# Mutating a nanobody against ribosomal RNA small subunit methyltransferase G

The target was ribosomal RNA small subunit methyltransferase G: MKELKDFFKKCFSSILINSLKLPDDDKQIEVLADKFLFYLSELKKWNKAYNLTSIEDEKEIIVKHFIDSLLYLCFISENPLSIADIGTGAGFPGIPIAIVRPRAKITLIEPSWKKNAFLKNIKRKLELENIEIIKAKAEEIHNKFDIVISRALWSIKDFIKHCNHLLKKEGYFLISKSLKIDEEIQNLPERYNIEIREFELPDINSSQIGGKRYIIKIEKCES

The starting nanobody, numbered sequentially rather than by an antibody scheme: EVQLVESGGGLVQPGGSLRLSCTASGMISSDFTMGWYRQAPGNQRELAATINSDDDTDYADSVKGRFTISRDKNTVYLQMNSLKPEDTAVYYCHLVDYPEEGLIKYYWGQGTQVTVSS

This is the structural model for those sequences.
Amino acid sequence: MKELKDFFKKCFSSILINSLKLPDDDKQIEVLADKFLFYLSELKKWNKAYNLTSIEDEKEIIVKHFIDSLLYLCFISENPLSIADIGTGAGFPGIPIAIVRPRAKITLIEPSWKKNAFLKNIKRKLELENIEIIKAKAEEIHNKFDIVISRALWSIKDFIKHCNHLLKKEGYFLISKSLKIDEEIQNLPERYNIEIREFELPDINSSQIGGKRYIIKIEKCES
Amino acid sequence: EVQLVESGGGLVQPGGSLRLSCTASGMISSDFTMGWYRQAPGNQRELAATINSDDDTDYADSVKGRFTISRDKNTVYLQMNSLKPEDTAVYYCHLVDYPEEGLIKYYWGQGTQVTVSS
Repeated sequence: MKELKDFFKKCFSSILINSLKLPDDDKQIEVLADKFLFYLSELKKWNKAYNLTSIEDEKEIIVKHFIDSLLYLCFISENPLSIADIGTGAGFPGIPIAIVRPRAKITLIEPSWKKNAFLKNIKRKLELENIEIIKAKAEEIHNKFDIVISRALWSIKDFIKHCNHLLKKEGYFLISKSLKIDEEIQNLPERYNIEIREFELPDINSSQIGGKRYIIKIEKCES
Repeated sequence: EVQLVESGGGLVQPGGSLRLSCTASGMISSDFTMGWYRQAPGNQRELAATINSDDDTDYADSVKGRFTISRDKNTVYLQMNSLKPEDTAVYYCHLVDYPEEGLIKYYWGQGTQVTVSS
């Protein structure tokens, strides 16, 4: 347990110098580490019955779920924003974001009753008052949000098509990819202002490289 | 926030000339590529010409020898000579900005109509 907390803090510290606007006080980092390790413990416990994630290694979960989710913060200000996480699954990236951005209002949208049960348990036990959980598909939601995010496997075109109705007039989409997607961006049917930030995830061990991630902000051009 | 403002489009007869301009307003870095894409009705957008911050140029085969791209600071110009009906399109200014390692920003202008008709 102390070894995992030290590993989380090391990984968290490795992304502090990027434009993620993360808490950098040692006492705050200790509190965050305790919250993320509790989340890890619950995820492993529930995963035995509910198959919430295919990743079972604890250090791999920290890097590929927790740290990976925090990369979205490069395009999320500290202002009170409404954010929808579409197809959040076991809460990624929405719950890590909600832990670090308490002023943001995060709506987790997930149709699975099993995943909803897990999400409600995490919200209650971590006392995440800035989270709302909706058991629904994206097309059933009529609310509009400042930011619409997803880590689900979509093409950018499909993500926009299925989720555009959720976006406020001046809002934007955030999505992550592990491969560079220049051709997909150039082939979008409408004009979008796009920002891409590249990150290298921390290595899990000497034989397991963290890998690259691209966080992509997509904003429709005004006509 | 960067805005791209195009001007210079219009109606011209075959064989005529037009000069497009595009100014990037706002903060852009010292490392960028600007250029022009065009889109005819019912077609996909296609590259016409680019120029980077080192003034290196590149042209689509369909416009080589007829179009010349140039730059003065944050303003890019497209001189279009010997215009043909197939050059009729909306011309969009495009900017790719590289403000720092690991960050890329893509911007589009609103477009300017070029019509080549007898």

All structures and binding effects were computed, not measured.

## Trial 1: Tyr106→Arg

The binder carrying Tyr106→Arg was predicted to bind far worse than the reference, the best design so far, which here was the starting nanobody. In the binder's CDR3 loop, Tyr106 had rested against target Ile194 and Ile196, hydrogen-bonded to Asp182 and paired its backbone with that of Ile194. The variant could not be placed reliably on the target, so its contacts were unknown. Tyrosine stayed.

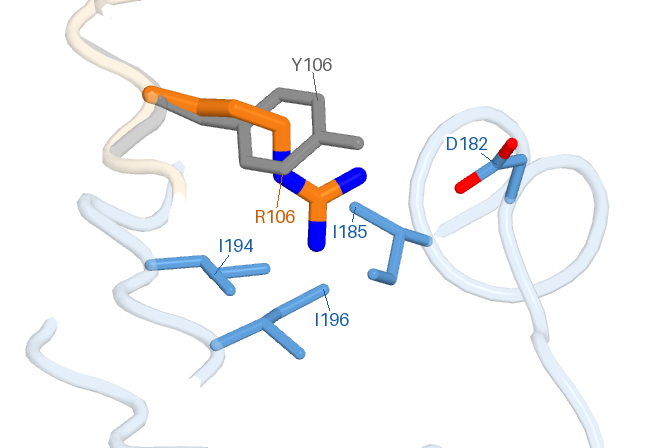
Tyr106→Arg laid onto the reference pose, with the old side chain gray, the new one orange, and target Asp182, Ile185, Ile194 and Ile196 blue. Each close-up shows one of several predicted models, with close polar atoms joined by dashes; only those that persist from model to model count as bonds in the text.

## Trial 2: Leu103→Tyr

With Leu103→Tyr, the nanobody was predicted to bind more tightly. This CDR3 leucine had leaned on target Arg197. Tyrosine kept that contact and added a hydrogen bond to target Glu195, while binder Lys105 lost its salt bridge to the same glutamate. The gain plausibly came from one side chain engaging both target residues. This variant became the reference.

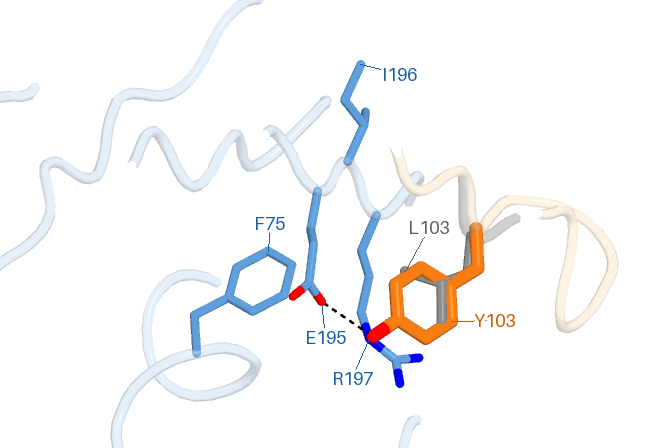
Leu103→Tyr beside target Phe75, Glu195, Ile196 and Arg197.

## Trial 3: Tyr107→Phe

The Tyr107→Phe variant's modelled binding outperformed the reference. Both rings, in CDR3, lay against target Asn193, but removing the hydroxyl also removed a hydrogen bond to target Glu195. The contacts alone did not explain the gain, though a hydrogen bond can be worth little when both partners must give up water to form it. Phe107 joined Tyr103 in the reference.

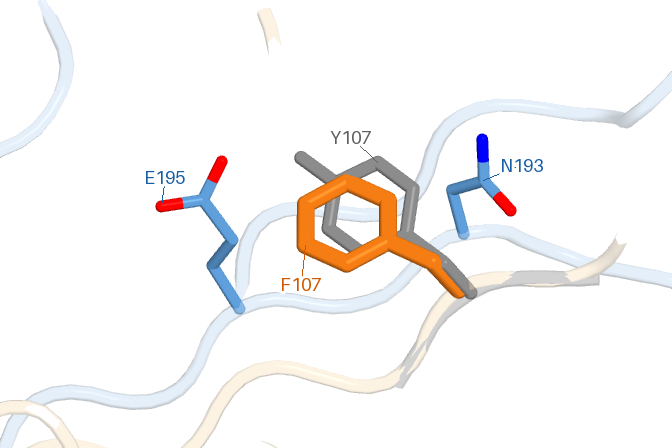
Tyr107→Phe with target Asn193 and Glu195.

## Trial 4: Tyr106→Gln

Compared with the reference, Tyr106→Gln produced far looser predicted binding. The binder's tyrosine now touched target Ile185, Ile194 and Ile196, a nonpolar patch, and still paired its backbone with Ile194. Glutamine, polar and flexible, gave no dependable bound arrangement from which to read a cause. The mutation was dropped.

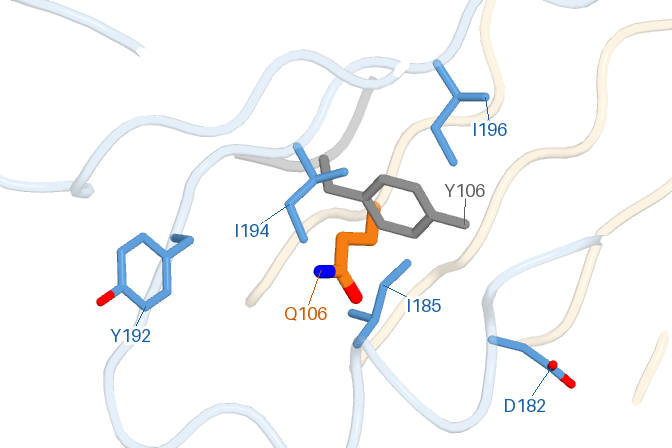
Tyr106→Gln among target Asp182, Ile185, Tyr192, Ile194 and Ile196.

## Trial 5: Asn52→Ser

The binder was altered by Asn52→Ser, and its computed grip stayed about as it was. Neither residue at this CDR2 position made lasting contact with the target, which fitted the neutral result. The reference kept Asn52.

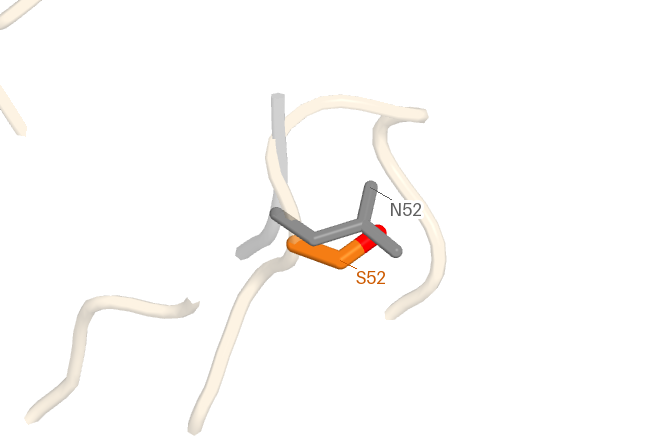
Asn52→Ser, with no target residue near enough to draw.

## Trial 6: Tyr106→Phe

Tyr106→Phe was flagged as far looser than the reference in predicted binding. Phenylalanine retained the ring that had covered target Ile185, Ile194 and Ile196, yet no trustworthy complex emerged. The contacts did not explain this, since the missing hydroxyl had no steady bond to the target in this reference. The same swap had helped at binder position 107, but here it was discarded.

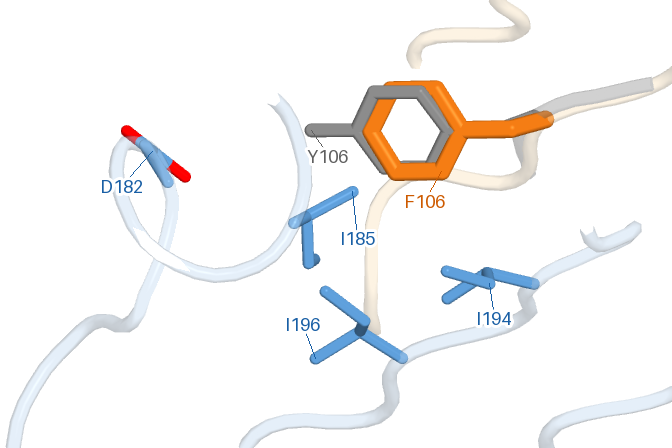
Tyr106→Phe laid onto the reference pose, near target Asp182, Ile185, Ile194 and Ile196.

## Trial 7: Glu100→Lys

The binder carrying Glu100→Lys underperformed the reference in predicted binding. Glu100, in CDR3, had formed a salt bridge with target Arg197, whereas lysine found no steady partner. A positive charge probably suited the arginine's neighbourhood less well. New contacts from binder Tyr103 to target Phe75 and binder Phe107 to target Glu195 did not compensate, and Glu100 stayed.

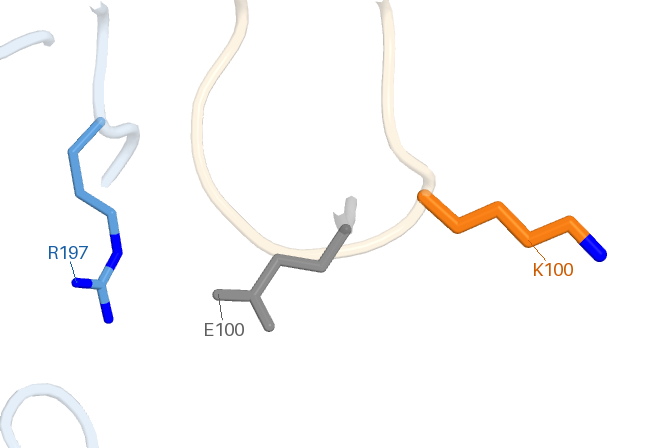
Glu100→Lys with target Arg197.

## Trial 8: Tyr103→Asn

With Tyr103→Asn, the nanobody was expected to bind much like the reference. Asparagine preserved the hydrogen bond to target Glu195 and the contact with Arg197, and also touched Phe75 and Ile196.

Elsewhere, binder Tyr106 gained a hydrogen bond to target Asp182. The binder lost Glu100's salt bridge to target Arg197, Gly102's backbone bond to target Glu198 and Lys105's contact with target Glu195. These shifts apparently balanced, suggesting that position 103 could do without a ring. The reference kept tyrosine.

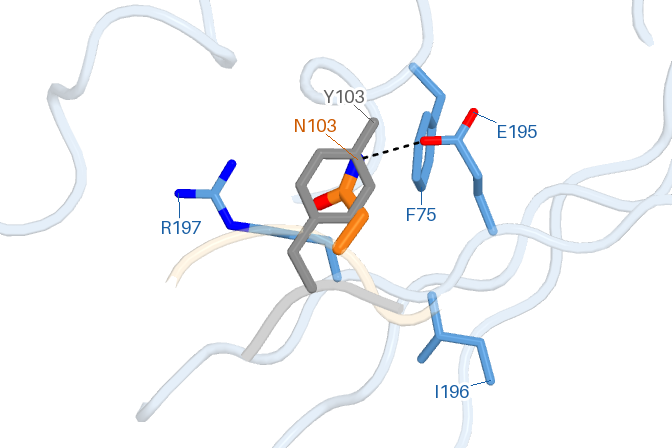
Tyr103→Asn beside target Phe75, Glu195, Ile196 and Arg197.

## Trial 9: Glu101→Pro

The Glu101→Pro variant's predicted binding surpassed the reference. Neither residue steadily touched the target, so direct contacts offered no explanation. Proline restricts backbone motion and may have steadied CDR3 between Glu100 and Gly102, although removing a negative charge could also have mattered. Pro101 was carried forward with Tyr103 and Phe107.

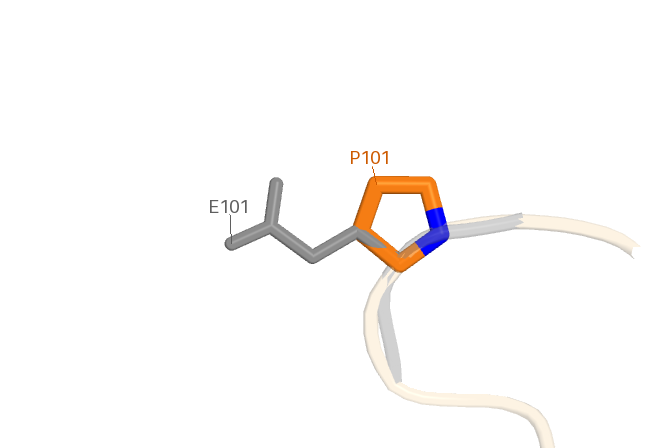
Glu101→Pro, with no target residue close enough to show.

## Trial 10: Tyr103→Leu

Set against the new reference, Tyr103→Leu produced looser modelled binding. Leucine touched target Glu195 and Arg197 but could not supply tyrosine's hydrogen bond to the glutamate. Binder Lys105 recovered its salt bridge to target Glu195, while Arg45, in the binder's framework, stopped resting on target Arg191. The reversal supported the reading of trial 2, and tyrosine stayed.

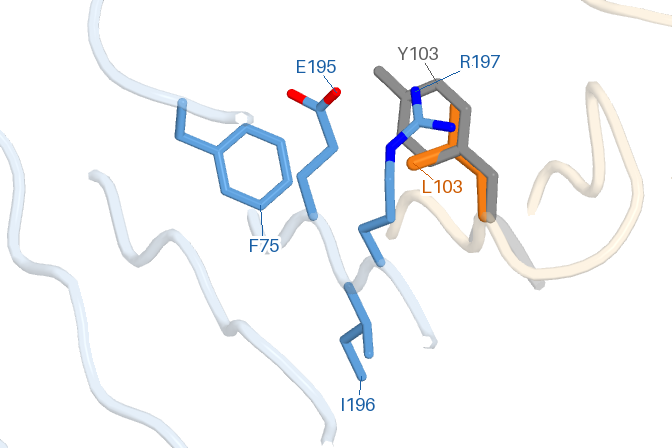
Tyr103→Leu near target Phe75, Glu195, Ile196 and Arg197.

## Trial 11: Tyr106→Ile

The binder was changed by Tyr106→Ile, leaving its predicted grip about the same. Isoleucine maintained the backbone bond and side-chain contact with target Ile194 but no longer reached Ile196. A branched, nonpolar residue seemed a reasonable match for this patch. However, phenylalanine had fared far worse in an earlier reference, so hydrophobicity alone could not explain the pattern. Tyr106 was retained.

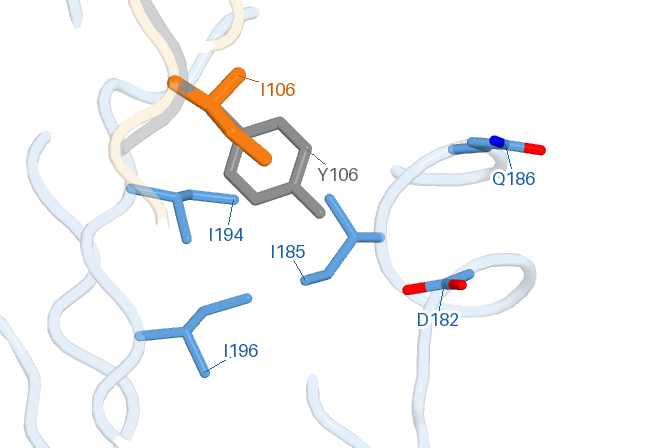
Tyr106→Ile among target Asp182, Ile185, Gln186, Ile194 and Ile196.

## Trial 12: Tyr103→Arg

Tyr103→Arg came out looser than the reference in computed binding. Arginine replaced the hydrogen bond to target Glu195 with a salt bridge, but lying against target Arg197 now brought like charges together. Binder Glu100 also lost its bridge to Arg197, and binder Arg45 its packing against target Arg191. Repulsion and these losses may have outweighed the new attraction. The mutation was dropped.

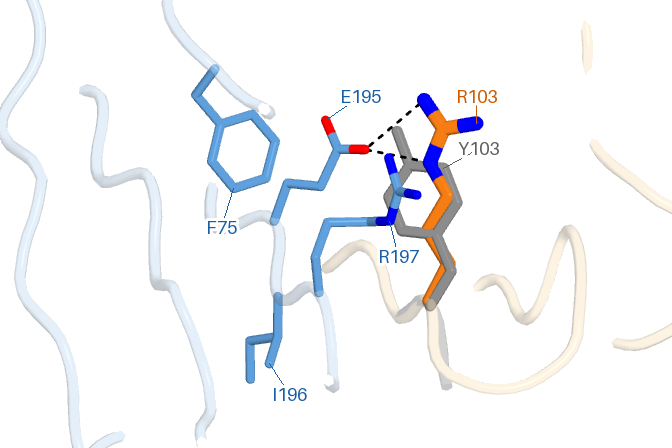
Tyr103→Arg beside target Phe75, Glu195, Ile196 and Arg197.

## Trial 13: Ile104→His

The binder carrying Ile104→His fell short of the reference in predicted binding. Both residues at this CDR3 position made a backbone hydrogen bond with target Ile196, but the variant lost the packing of binder Arg45 against target Arg191. Isoleucine branches at its β-carbon and favors an extended backbone, so it may have suited pairing with the target's strand better. Ile104 stayed.

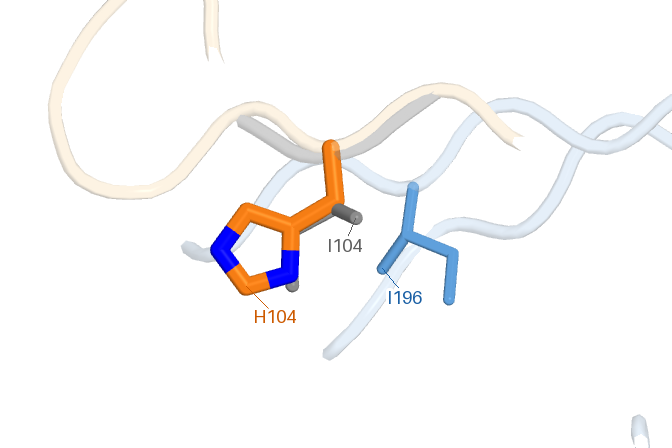
Ile104→His with target Ile196.

## Trial 14: Ile104→Tyr

With Ile104→Tyr, the nanobody was predicted to bind far more loosely. Tyrosine kept the backbone bond to target Ile196, laid its side chain against that residue and added a hydrogen bond to target Glu198.

In the binder's framework, however, Trp108 lost its backbone bond to target Asn193 and its contact with Cys221, and binder Arg45 no longer lay against target Arg191. The bulky ring may have won local contacts by shifting the rest of the interface. It was not kept.

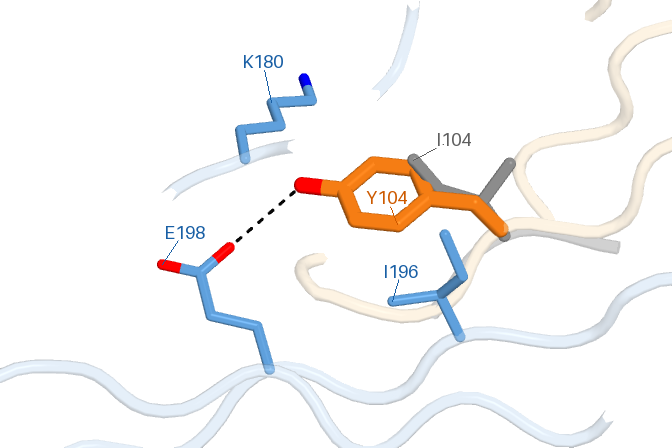
Ile104→Tyr with target Lys180, Ile196 and Glu198.

## Trial 15: Tyr103→Glu

The Tyr103→Glu variant's modelled binding underperformed the reference. Glutamate stayed against target Arg197 and formed a salt bridge with it, but gave up the hydrogen bond to target Glu195. Binder Glu100 lost its own bridge to Arg197, so the new pairing may merely have displaced an existing one. Binder Arg45's packing against target Arg191 also disappeared, and tyrosine stayed.

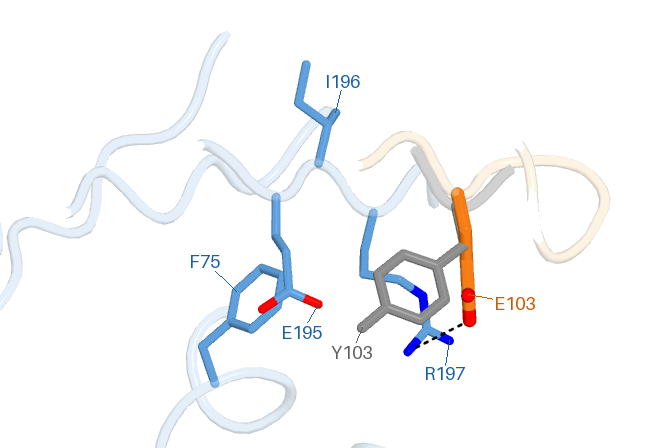
Tyr103→Glu near target Phe75, Glu195, Ile196 and Arg197.

## Trial 16: Ser30→Asn

Relative to the reference, Ser30→Asn produced roughly equivalent predicted binding. This CDR1 position had no persistent contact with the target before or after the mutation, which was not adopted.

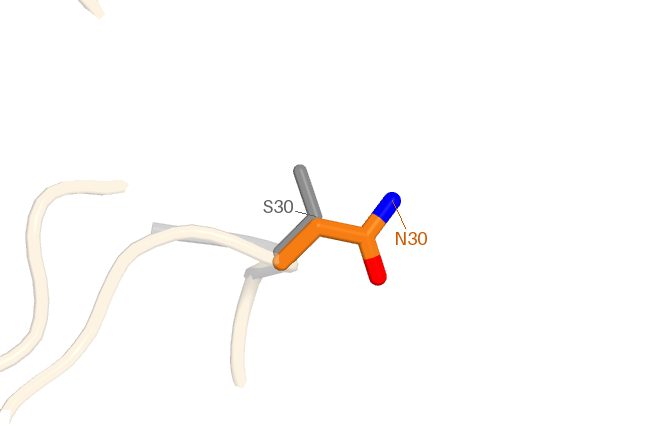
Ser30→Asn, with no target residue near enough to draw.

## Trial 17: Ile104→Val

The binder was altered by Ile104→Val, and its expected grip held about level. Valine preserved the backbone bond to target Ile196 and gained side-chain contact with it, while binder Tyr106 lost touch with that residue. Unlike histidine and tyrosine, valine shares isoleucine's compact, β-branched shape, which may be why it was tolerated. The reference kept Ile104.

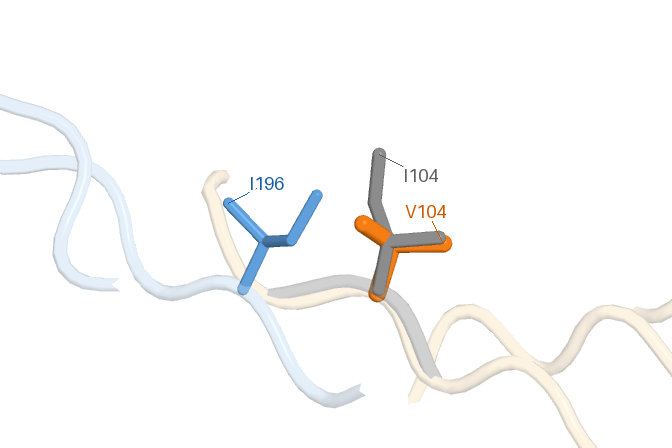
Ile104→Val with target Ile196.

## The best design

The best design combined Glu101→Pro, Leu103→Tyr and Tyr107→Phe. It was predicted to bind far better than the starting nanobody, with moderate confidence in its modelled interface.

Its sequence was: EVQLVESGGGLVQPGGSLRLSCTASGMISSDFTMGWYRQAPGNQRELAATINSDDDTDYADSVKGRFTISRDKNTVYLQMNSLKPEDTAVYYCHLVDYPEPGYIKYFWGQGTQVTVSS

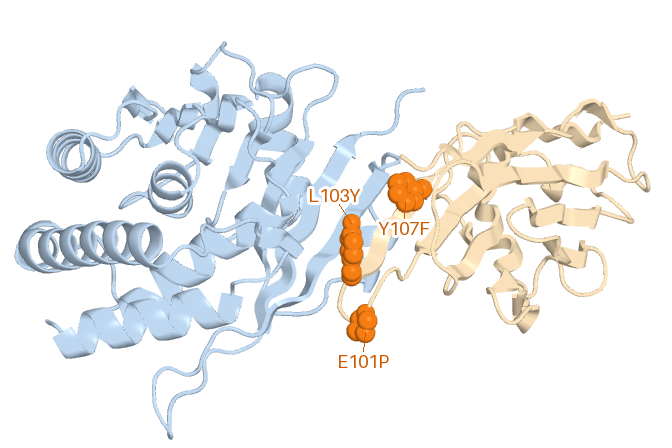
The whole final complex, with the target pale blue, the binder pale orange and the mutated side chains Pro101, Tyr103 and Phe107 as orange spheres.

## What this target wanted from a binder

The predictions favored a CDR3 running alongside the target's strand, with binder Gly102, Ile104 and Tyr106 pairing backbone to backbone with target Glu198, Ile196 and Ile194. The framework extended this surface: binder Arg45, Tyr92, Trp108 and Gly109 gathered around target Arg191, and binder Tyr37 hydrogen-bonded to target Gln186.

On the binder, they favored glutamate at 100 to meet target Arg197, proline at 101, and an uncharged hydrogen-bond donor at 103, tyrosine or asparagine, to reach target Glu195. Position 104 did best with isoleucine or valine, 106 with tyrosine or isoleucine, and 107 with phenylalanine against target Asn193.

They argued against lysine at binder position 100, leucine or either charge at 103, histidine or tyrosine at 104, and arginine, glutamine or even phenylalanine at 106. A new salt bridge or hydrogen bond did not guarantee tighter predicted binding, especially when framework contacts were lost along with it.